Student: Which surface does this minibinder cover? The target is a Roadblock/LAMTOR2 domain-containing protein from a Planctomycetota bacterium.

Target sequence: MPAKSPEDIIQALYDAAQNGLRVSVVSGGGGGDASEATLLALLALMMPGVPEHRVGTVGTTPQQITFSGPTKFIIVQNIAKEEYLEVSFDGGSTYMVVISGGQIALPCRITGLYVRSSVGSSGYEILATV

Starting binder: SYNRAKARYLRAIADPSVPESEAYRIFKQNRRAIERRWPNPNSVQVQDALHESIGQFKAYRKARQ

Here is the predicted structure of the unmutated complex.
Amino acid sequence: MPAKSPEDIIQALYDAAQNGLRVSVVSGGGGGDASEATLLALLALMMPGVPEHRVGTVGTTPQQITFSGPTKFIIVQNIAKEEYLEVSFDGGSTYMVVISGGQIALPCRITGLYVRSSVGSSGYEILATV
Amino acid sequence: SYNRAKARYLRAIADPSVPESEAYRIFKQNRRAIERRWPNPNSVQVQDALHESIGQFKAYRKARQ
């Protein structure tokens, strides 16, 4: 197969812009070639996340809050004036307490989390990027 | 002080003559004392103290029902 010129590489990038992403990976050191699916997954991880927003109230019974896919970053805010919120990022096994008007913000990869009030009823506001 | 608020809270949940509504008010006062003890509410120290306090109050409520 003939080697591609710089002009051919630029044209391939134009094709990706019009018809979706097309990439060619140059082998650099004894590794295997990447598939298009692998390269698209890497690109998706590098792009800024799409915001997803959830607002509601919860009693002491845990409620699951779900997102459209694995998150990149999450902010959980307790919007209650006096009640505490509890949040689990590990499937309901452990909970962190979010004080009234407080928040937890962290990078994490989850598809859902659990919320509950520690006592009584609390409110939550969640922003995730996916 | 933090120690005084904790002692008052523990006395309230241990005393059957204290109404639940009063124990709850004192529980909330104790939570504020925990928040004031440490500036970062997400610290291990605050989280441990809050889990202990909340756990004690839940056990207290269960014992009354």
């Amino acid at each position: 197969m003939p080697a591609k010129s710089p002009e051919d590489i630029i044209q391939a990038l134009y094709d990706a812009a019009q018809n979706g992403l097309r990439v060619s990976v140059v082998s650099g050191g004894g590794g295997g070639d990447a598939s298009e699916a692998t390269l698209l997954a890497l690109l998706a991880l590098m792009m800024p996340g799409v915001p997803e927003h959830r607002v509601g109230t919860v009693g002491t019974t845990p409620q699951q809050i779900t997102f459209s896919g694995p998150t990149k970053f999450i902010i959980v805010q307790n919007i209650a004036k006096e009640e505490y919120l509890e949040v689990s990022f590990d499937g309901g096994s452990t909970y962190m307490v979010v004080i009234s008007g407080g928040q937890i913000a962290l990078p994490c990869r989850i598809t859902g989390l659990y919320v509950r009030s520690s006592v009584g009823s609390s409110g939550y506001e969640i922003l995730a990027t996916v | 002080s933090y120690n005084r608020a904790k002692a008052r809270y523990l006395r309230a949940i241990a005393d059957p003559s204290v109404p639940e509504s009063e124990a709850y008010r004192i529980f909330k006062q104790n939570r504020r004392a925990i928040e004031r003890r440490w500036p970062n509410p997400n610290s291990v120290q605050v989280q441990d103290a809050l889990h202990e306090s909340i756990g004690q109050f839940k056990a207290y409520r269960k014992a009354r029902q």

Tutor: It covers a patch of strands and loops. The target offers nonpolar side chains at Y84, M96, V97, I99 and V119, an acidic edge at E82 and E83, and exposed backbone for hydrogen bonds. The binder meets these with its second and third helices and the connecting loop. All structures and effects here are computational predictions, judged at the interface rather than measured.

Student: What does E35->L + N42->H do to the starting binder?

Tutor: Predicted binding is much weaker, and the design cannot be placed reliably. Binder E35 originally hydrogen-bonds to target Y84, and N42 to the backbone of target Q103. Leucine cannot make that bond and histidine changes the geometry, so either mutation could be responsible.

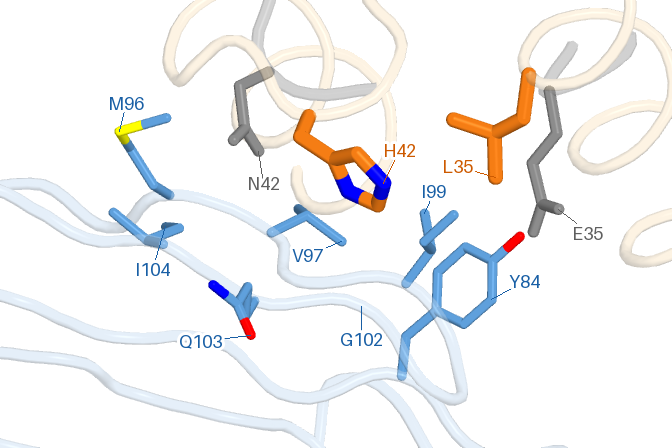
N42->H + E35->L laid onto the earlier pose near target Y84, I99 and Q103, with old side chains gray, new ones orange and target residues blue. Only one of the repeated predictions is pictured each time, with dashes for its possible hydrogen bonds; a bond that most other predictions lack is treated as absent in the text.

Student: And K28->E + F57->L?

Tutor: Computed binding drops sharply, leaving no trustworthy pose. Binder K28 forms a salt bridge with target E82, so glutamate would replace attraction with repulsion. Leucine also offers less surface than F57 to target V119.

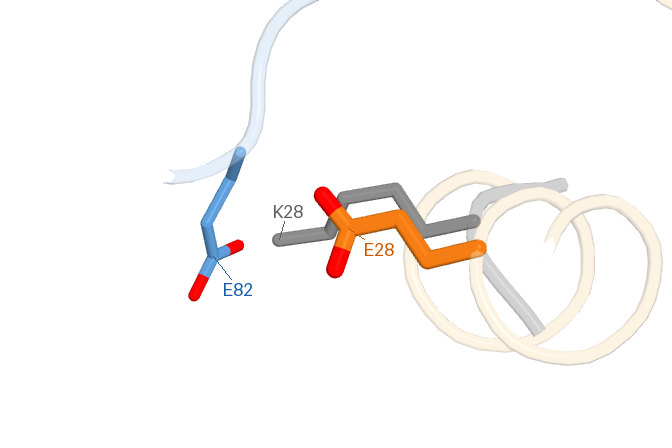
K28->E beside target E82.

Student: What about E35->R + Q47->R?

Tutor: The pair is predicted to destabilize the complex severely, and its arrangement is uncertain. Binder Q47 lies against target M96 and V97 and hydrogen-bonds to the V97 backbone. Arginine may be too long and charged there, while at 35 it removes the carboxylate that bonds to target Y84.

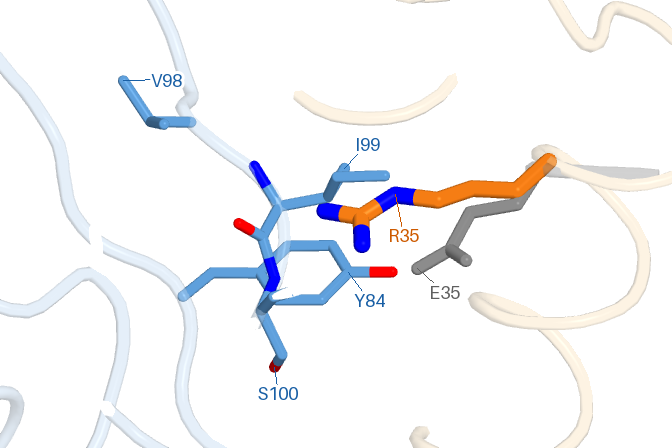
E35->R laid onto the earlier pose near target Y84 and I99.

Student: How does F27->V + N42->D fare?

Tutor: Predicted affinity is far lower, with no dependable placement. Valine may fall short of target V119, which binder F27 touches. Aspartate resembles N42 in shape but lacks its amide donor, which could cost the bond to the target's Q103 backbone.

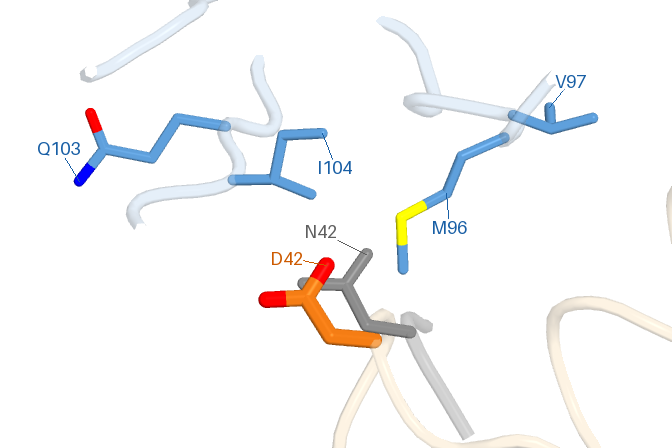
N42->D near target M96 and Q103.

Student: What happens with K28->R + K58->R?

Tutor: Predicted binding is about unchanged, so the starting design remains the current lead. Binder R28 keeps the salt bridge to target E82. R58 adds one to target E86 and bonds to the S117 and S118 backbone, but stays near the like-charged R116. Binder R31 also pairs with target E83. The added contacts bring no net gain.

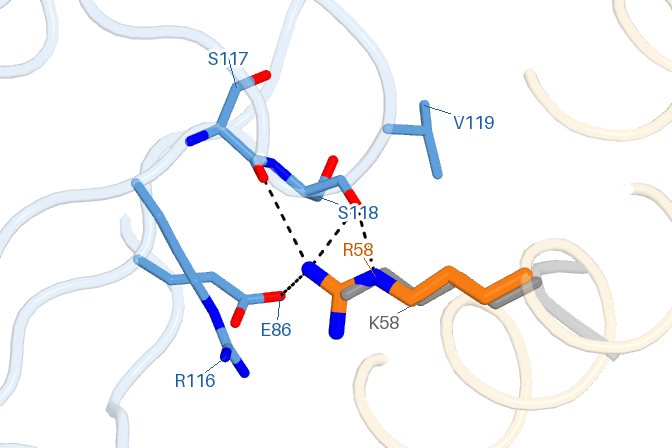
K58->R among target E86, R116, S117 and S118.

Student: And Y9->H + V44->P?

Tutor: Computed binding goes up, and this becomes the current lead. Neither position touches the target steadily, before or after, and binder N42 loses contact with target M96, so the contacts don't explain the gain. Proline near the start of the third helix might help set its shape.

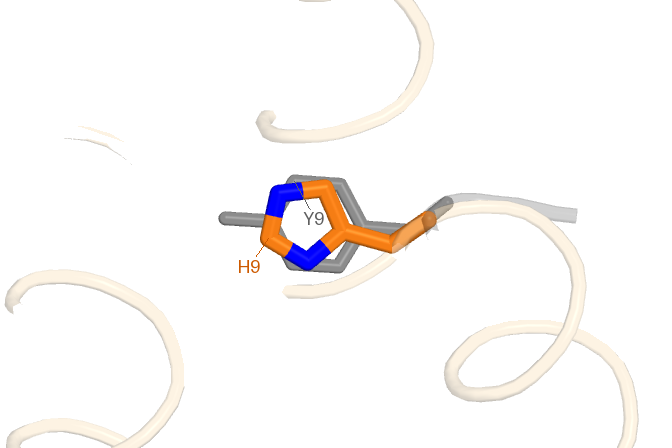
Y9->H, with no target residue close enough to draw.

Student: What does W38->F + V46->A do?

Tutor: Predicted affinity is higher, and both mutations join the current lead. These smaller side chains, like the originals, make no lasting target contact. They may alter how the binder's loop and third helix settle, but that is conjecture.

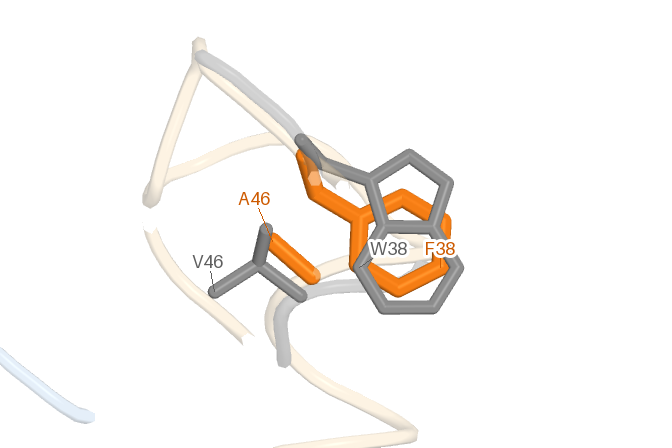
W38->F + V46->A, with no target residue within drawing range.

Student: How about K58->R + R61->L?

Tutor: This design is predicted to stabilize the complex and becomes the current lead. Binder 58 trades its contacts with target S118 for a salt bridge to E86, and binder R31 gains one to target E83. L61, like R61, only grazes target V119. Since R58 brought no gain alongside R28, removing the nearby positive charge at 61 may matter too.

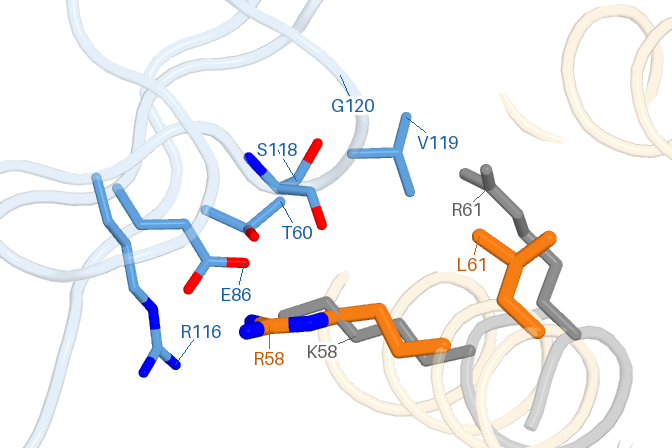
K58->R + R61->L near target E86, R116 and V119.

Student: What comes of N42->D + Q47->Y?

Tutor: Predicted binding is far weaker, and no convincing pose emerges. The mutations remove the binder amides that bond to the target backbone at Q103 and V97. Both designs containing D42 fare badly, though each carries another mutation.

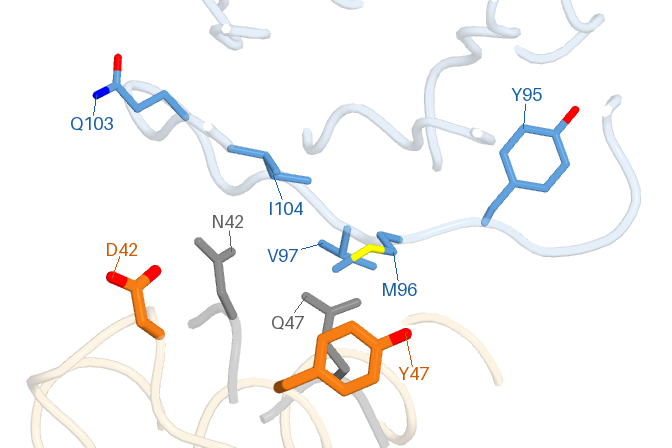
Q47->Y + N42->D near target M96, V97 and Q103.

Student: And R31->S + Q47->W?

Tutor: Computed binding goes down steeply. Binder S31 still meets target Y84, now with a backbone hydrogen bond, but loses arginine's bonds to E82 and E83. W47 touches target M96 yet loses V97, and binder N42 lets go of target Q103. Added contacts elsewhere with target Y84 and V119 apparently cannot replace those bonds.

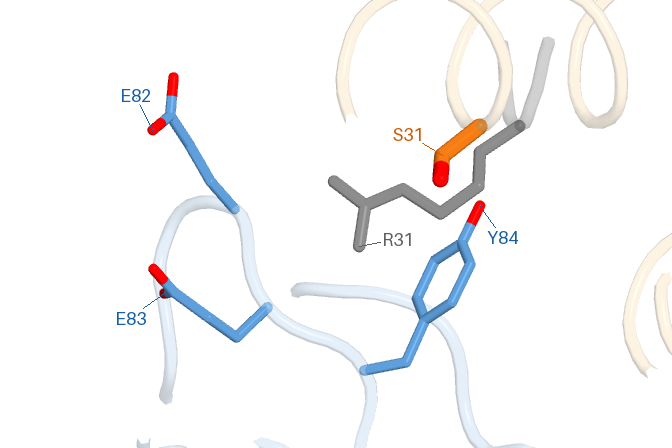
R31->S beside target E82, E83 and Y84.

Student: What about E35->H + H51->F?

Tutor: Predicted affinity is much lower. Binder H35 keeps a hydrogen bond to target Y84 but leans on that ring instead of I99. F51 lies against target Y95, M96 and V97, giving up histidine's bond to the Y95 backbone. Covering backbone without bonding to it may be costly.

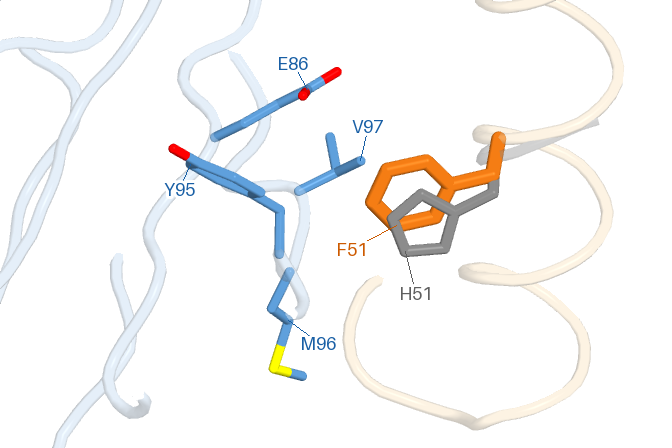
H51->F against target Y95, M96 and V97.

Student: How does E35->R + R58->Y compare?

Tutor: It is predicted to destabilize the complex greatly, and the binder's position is unresolved. Tyrosine cannot replace the salt bridge from binder R58 to target E86, and arginine at 35 probably disturbs the fit against target Y84 and I99.

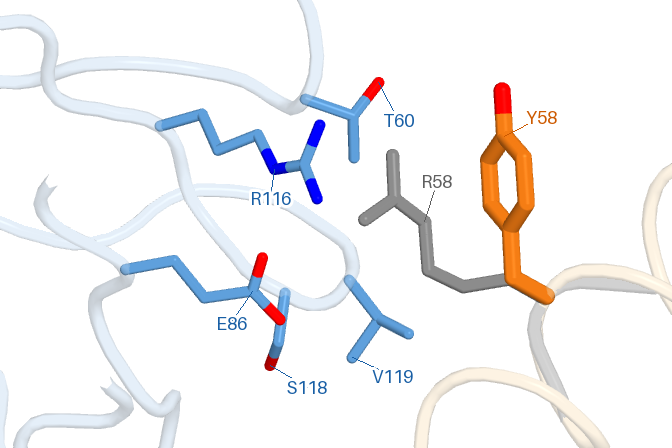
R58->Y laid onto the earlier pose near target E86, R116 and S118.

Student: And R31->K + R58->H?

Tutor: Predicted binding is weaker. Binder K31 preserves arginine's contacts with target E82, E83 and Y84, and binder R32 gains a salt bridge to E82. H58 bonds to the target's S118 backbone but no longer pairs with E86, making it the likelier cause.

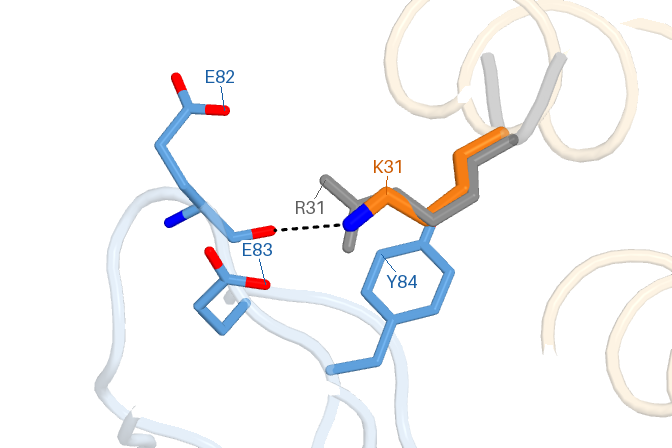
R31->K beside target E82, E83 and Y84.

Student: What does H51->N + I54->A give?

Tutor: Computed binding goes down. Binder N51 retains the bond to the target's Y95 backbone, while A54 touches target S118 but no longer reaches V97. That lost nonpolar contact is a plausible explanation.

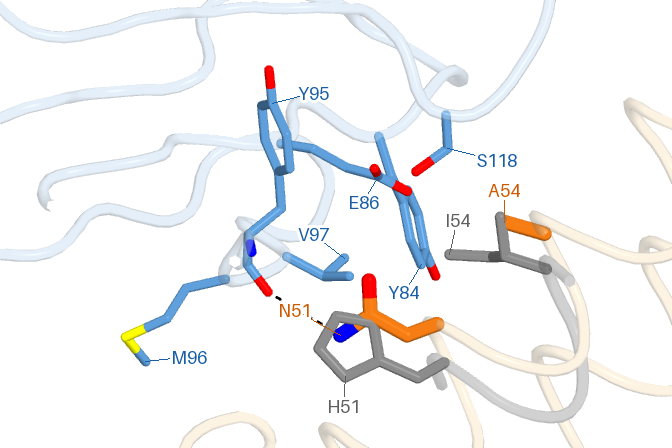
I54->A + H51->N near target Y95, V97 and S118.

Student: What about R31->Y + P41->M?

Tutor: Predicted affinity falls a long way, and the pose is unreliable. Tyrosine may crowd target Y84, where binder R31 rests. Methionine replaces the rigid proline touching target I99, possibly loosening the binder's loop.

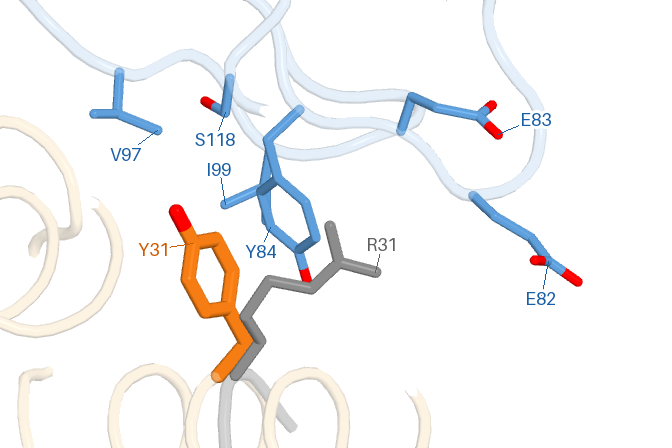
R31->Y near target E82, E83 and Y84.

Student: And F57->L + L61->I?

Tutor: Predicted binding is much weaker. Binder L57 only brushes target V119, and I61 has no steady contact. Binder F27 also loses V119, while Y24 and R31 lose target E83, although N42 regains target M96. This end of the interface seems to loosen as a whole.

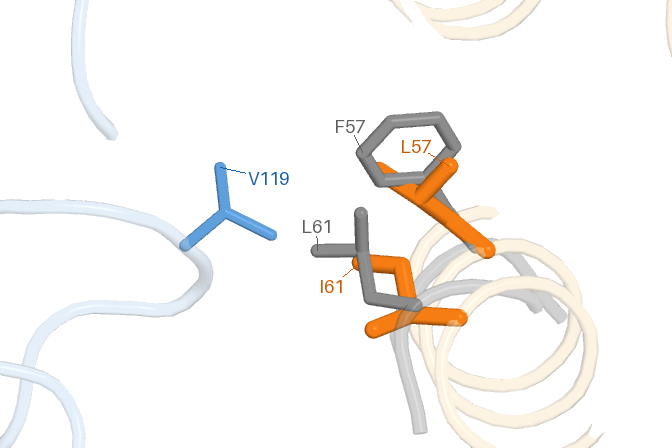
F57->L + L61->I beside target V119.

Student: How does Q47->F + R58->K do?

Tutor: Computed binding drops heavily, with no credible pose. Phenylalanine's side chain cannot reproduce the bond from binder Q47 to the target's V97 backbone. Lysine may give up target E86, but earlier leads tolerate it at 58, so suspicion falls mainly on F47.

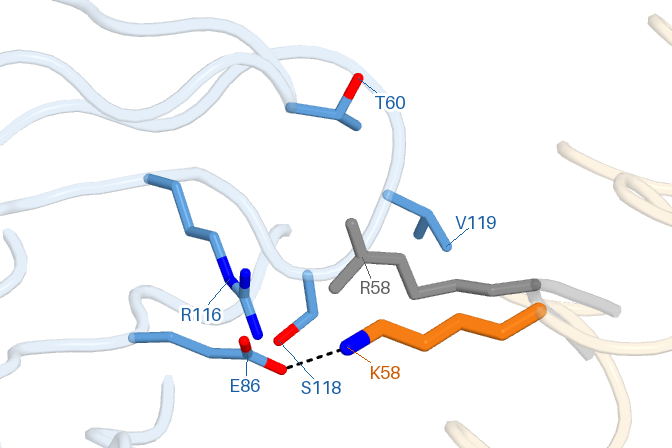
R58->K near target E86, R116 and S118.

Student: What happens with F27->Y + R31->N?

Tutor: Predicted affinity is higher, making this the current lead. Binder Y27 keeps an aromatic ring on target V119. N31 stays against target Y84 but gives up E82 and E83. Meanwhile, binder K28 gains a bond to the target's E82 backbone, and H51 reaches target V97. The helices may seat better, though neither mutation can be credited alone.

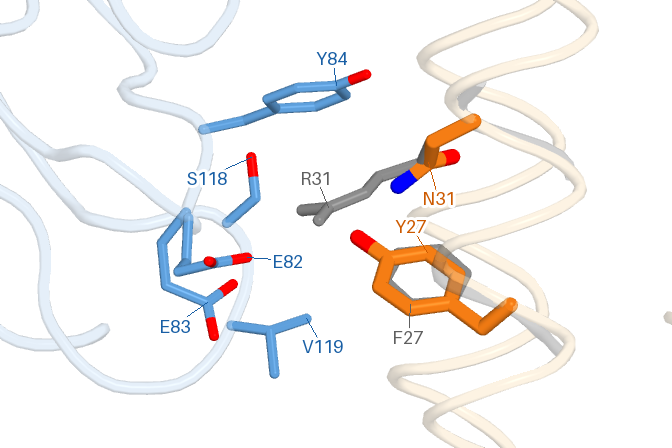
R31->N + F27->Y near target E82, E83, Y84 and V119.

Student: And I54->M + F57->L?

Tutor: The pair is predicted to destabilize the complex substantially. Binder M54 keeps target V97 and S118 and adds E86, while L57 still touches target V119, as Y24 now does. The contacts don't explain the loss, but every design containing L57 fares badly, suggesting the ring matters.

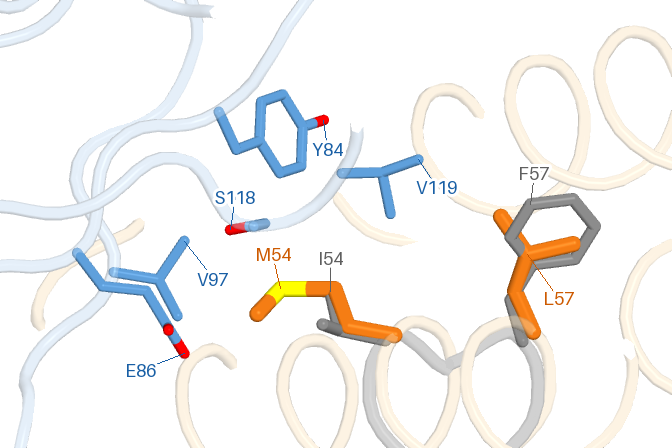
I54->M + F57->L near target E86, V97, S118 and V119.

Student: Which design is best overall?

Tutor: The one carrying Y9->H + F27->Y + R31->N + W38->F + V44->P + V46->A + K58->R + R61->L. Its predicted binding is far stronger than the starting binder's, and its interface is modelled with confidence.

Final binder: SYNRAKARHLRAIADPSVPESEAYRIYKQNNRAIERRFPNPNSPQAQDALHESIGQFRAYLKARQ

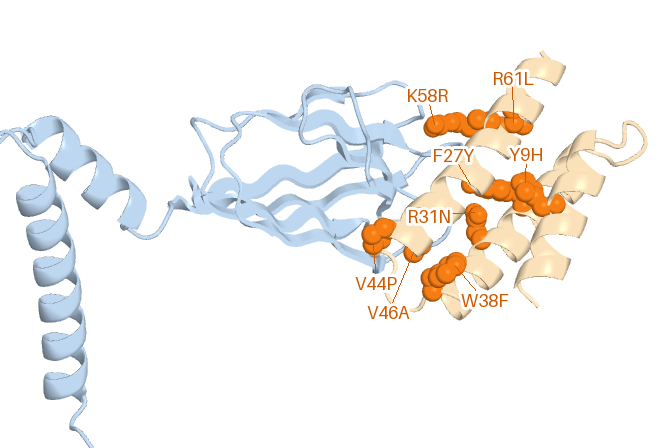
The whole final complex, with the target pale blue, the binder pale orange and side chains that differ from the start as orange spheres.

Student: So what does this target want from a binder?

Tutor: The predictions favor nonpolar cover combined with well-placed hydrogen bonds, although paired mutations leave individual roles inferred. Aromatic rings at binder 27 and 57 cover target V119, L50 and I54 cover target V97, and P41 meets target I99. Binder N42, Q47 and H51 bond to the target backbone at Q103, V97 and Y95, while E35 bonds to target Y84 and Y24 to target E83.

They also favor a positive residue at binder 28 for target E82, and arginine at 58 for target E86, together with leucine at 61. Binder 31 needs no charge, since asparagine serves against target Y84 when 27 is tyrosine. Positions away from the interface can help too.

The mutations to avoid, by these predictions, are aromatics or arginine at 47, replacements for E35 or N42, phenylalanine at 51, a negative charge at 28, and smaller side chains at 27, 54 or 57.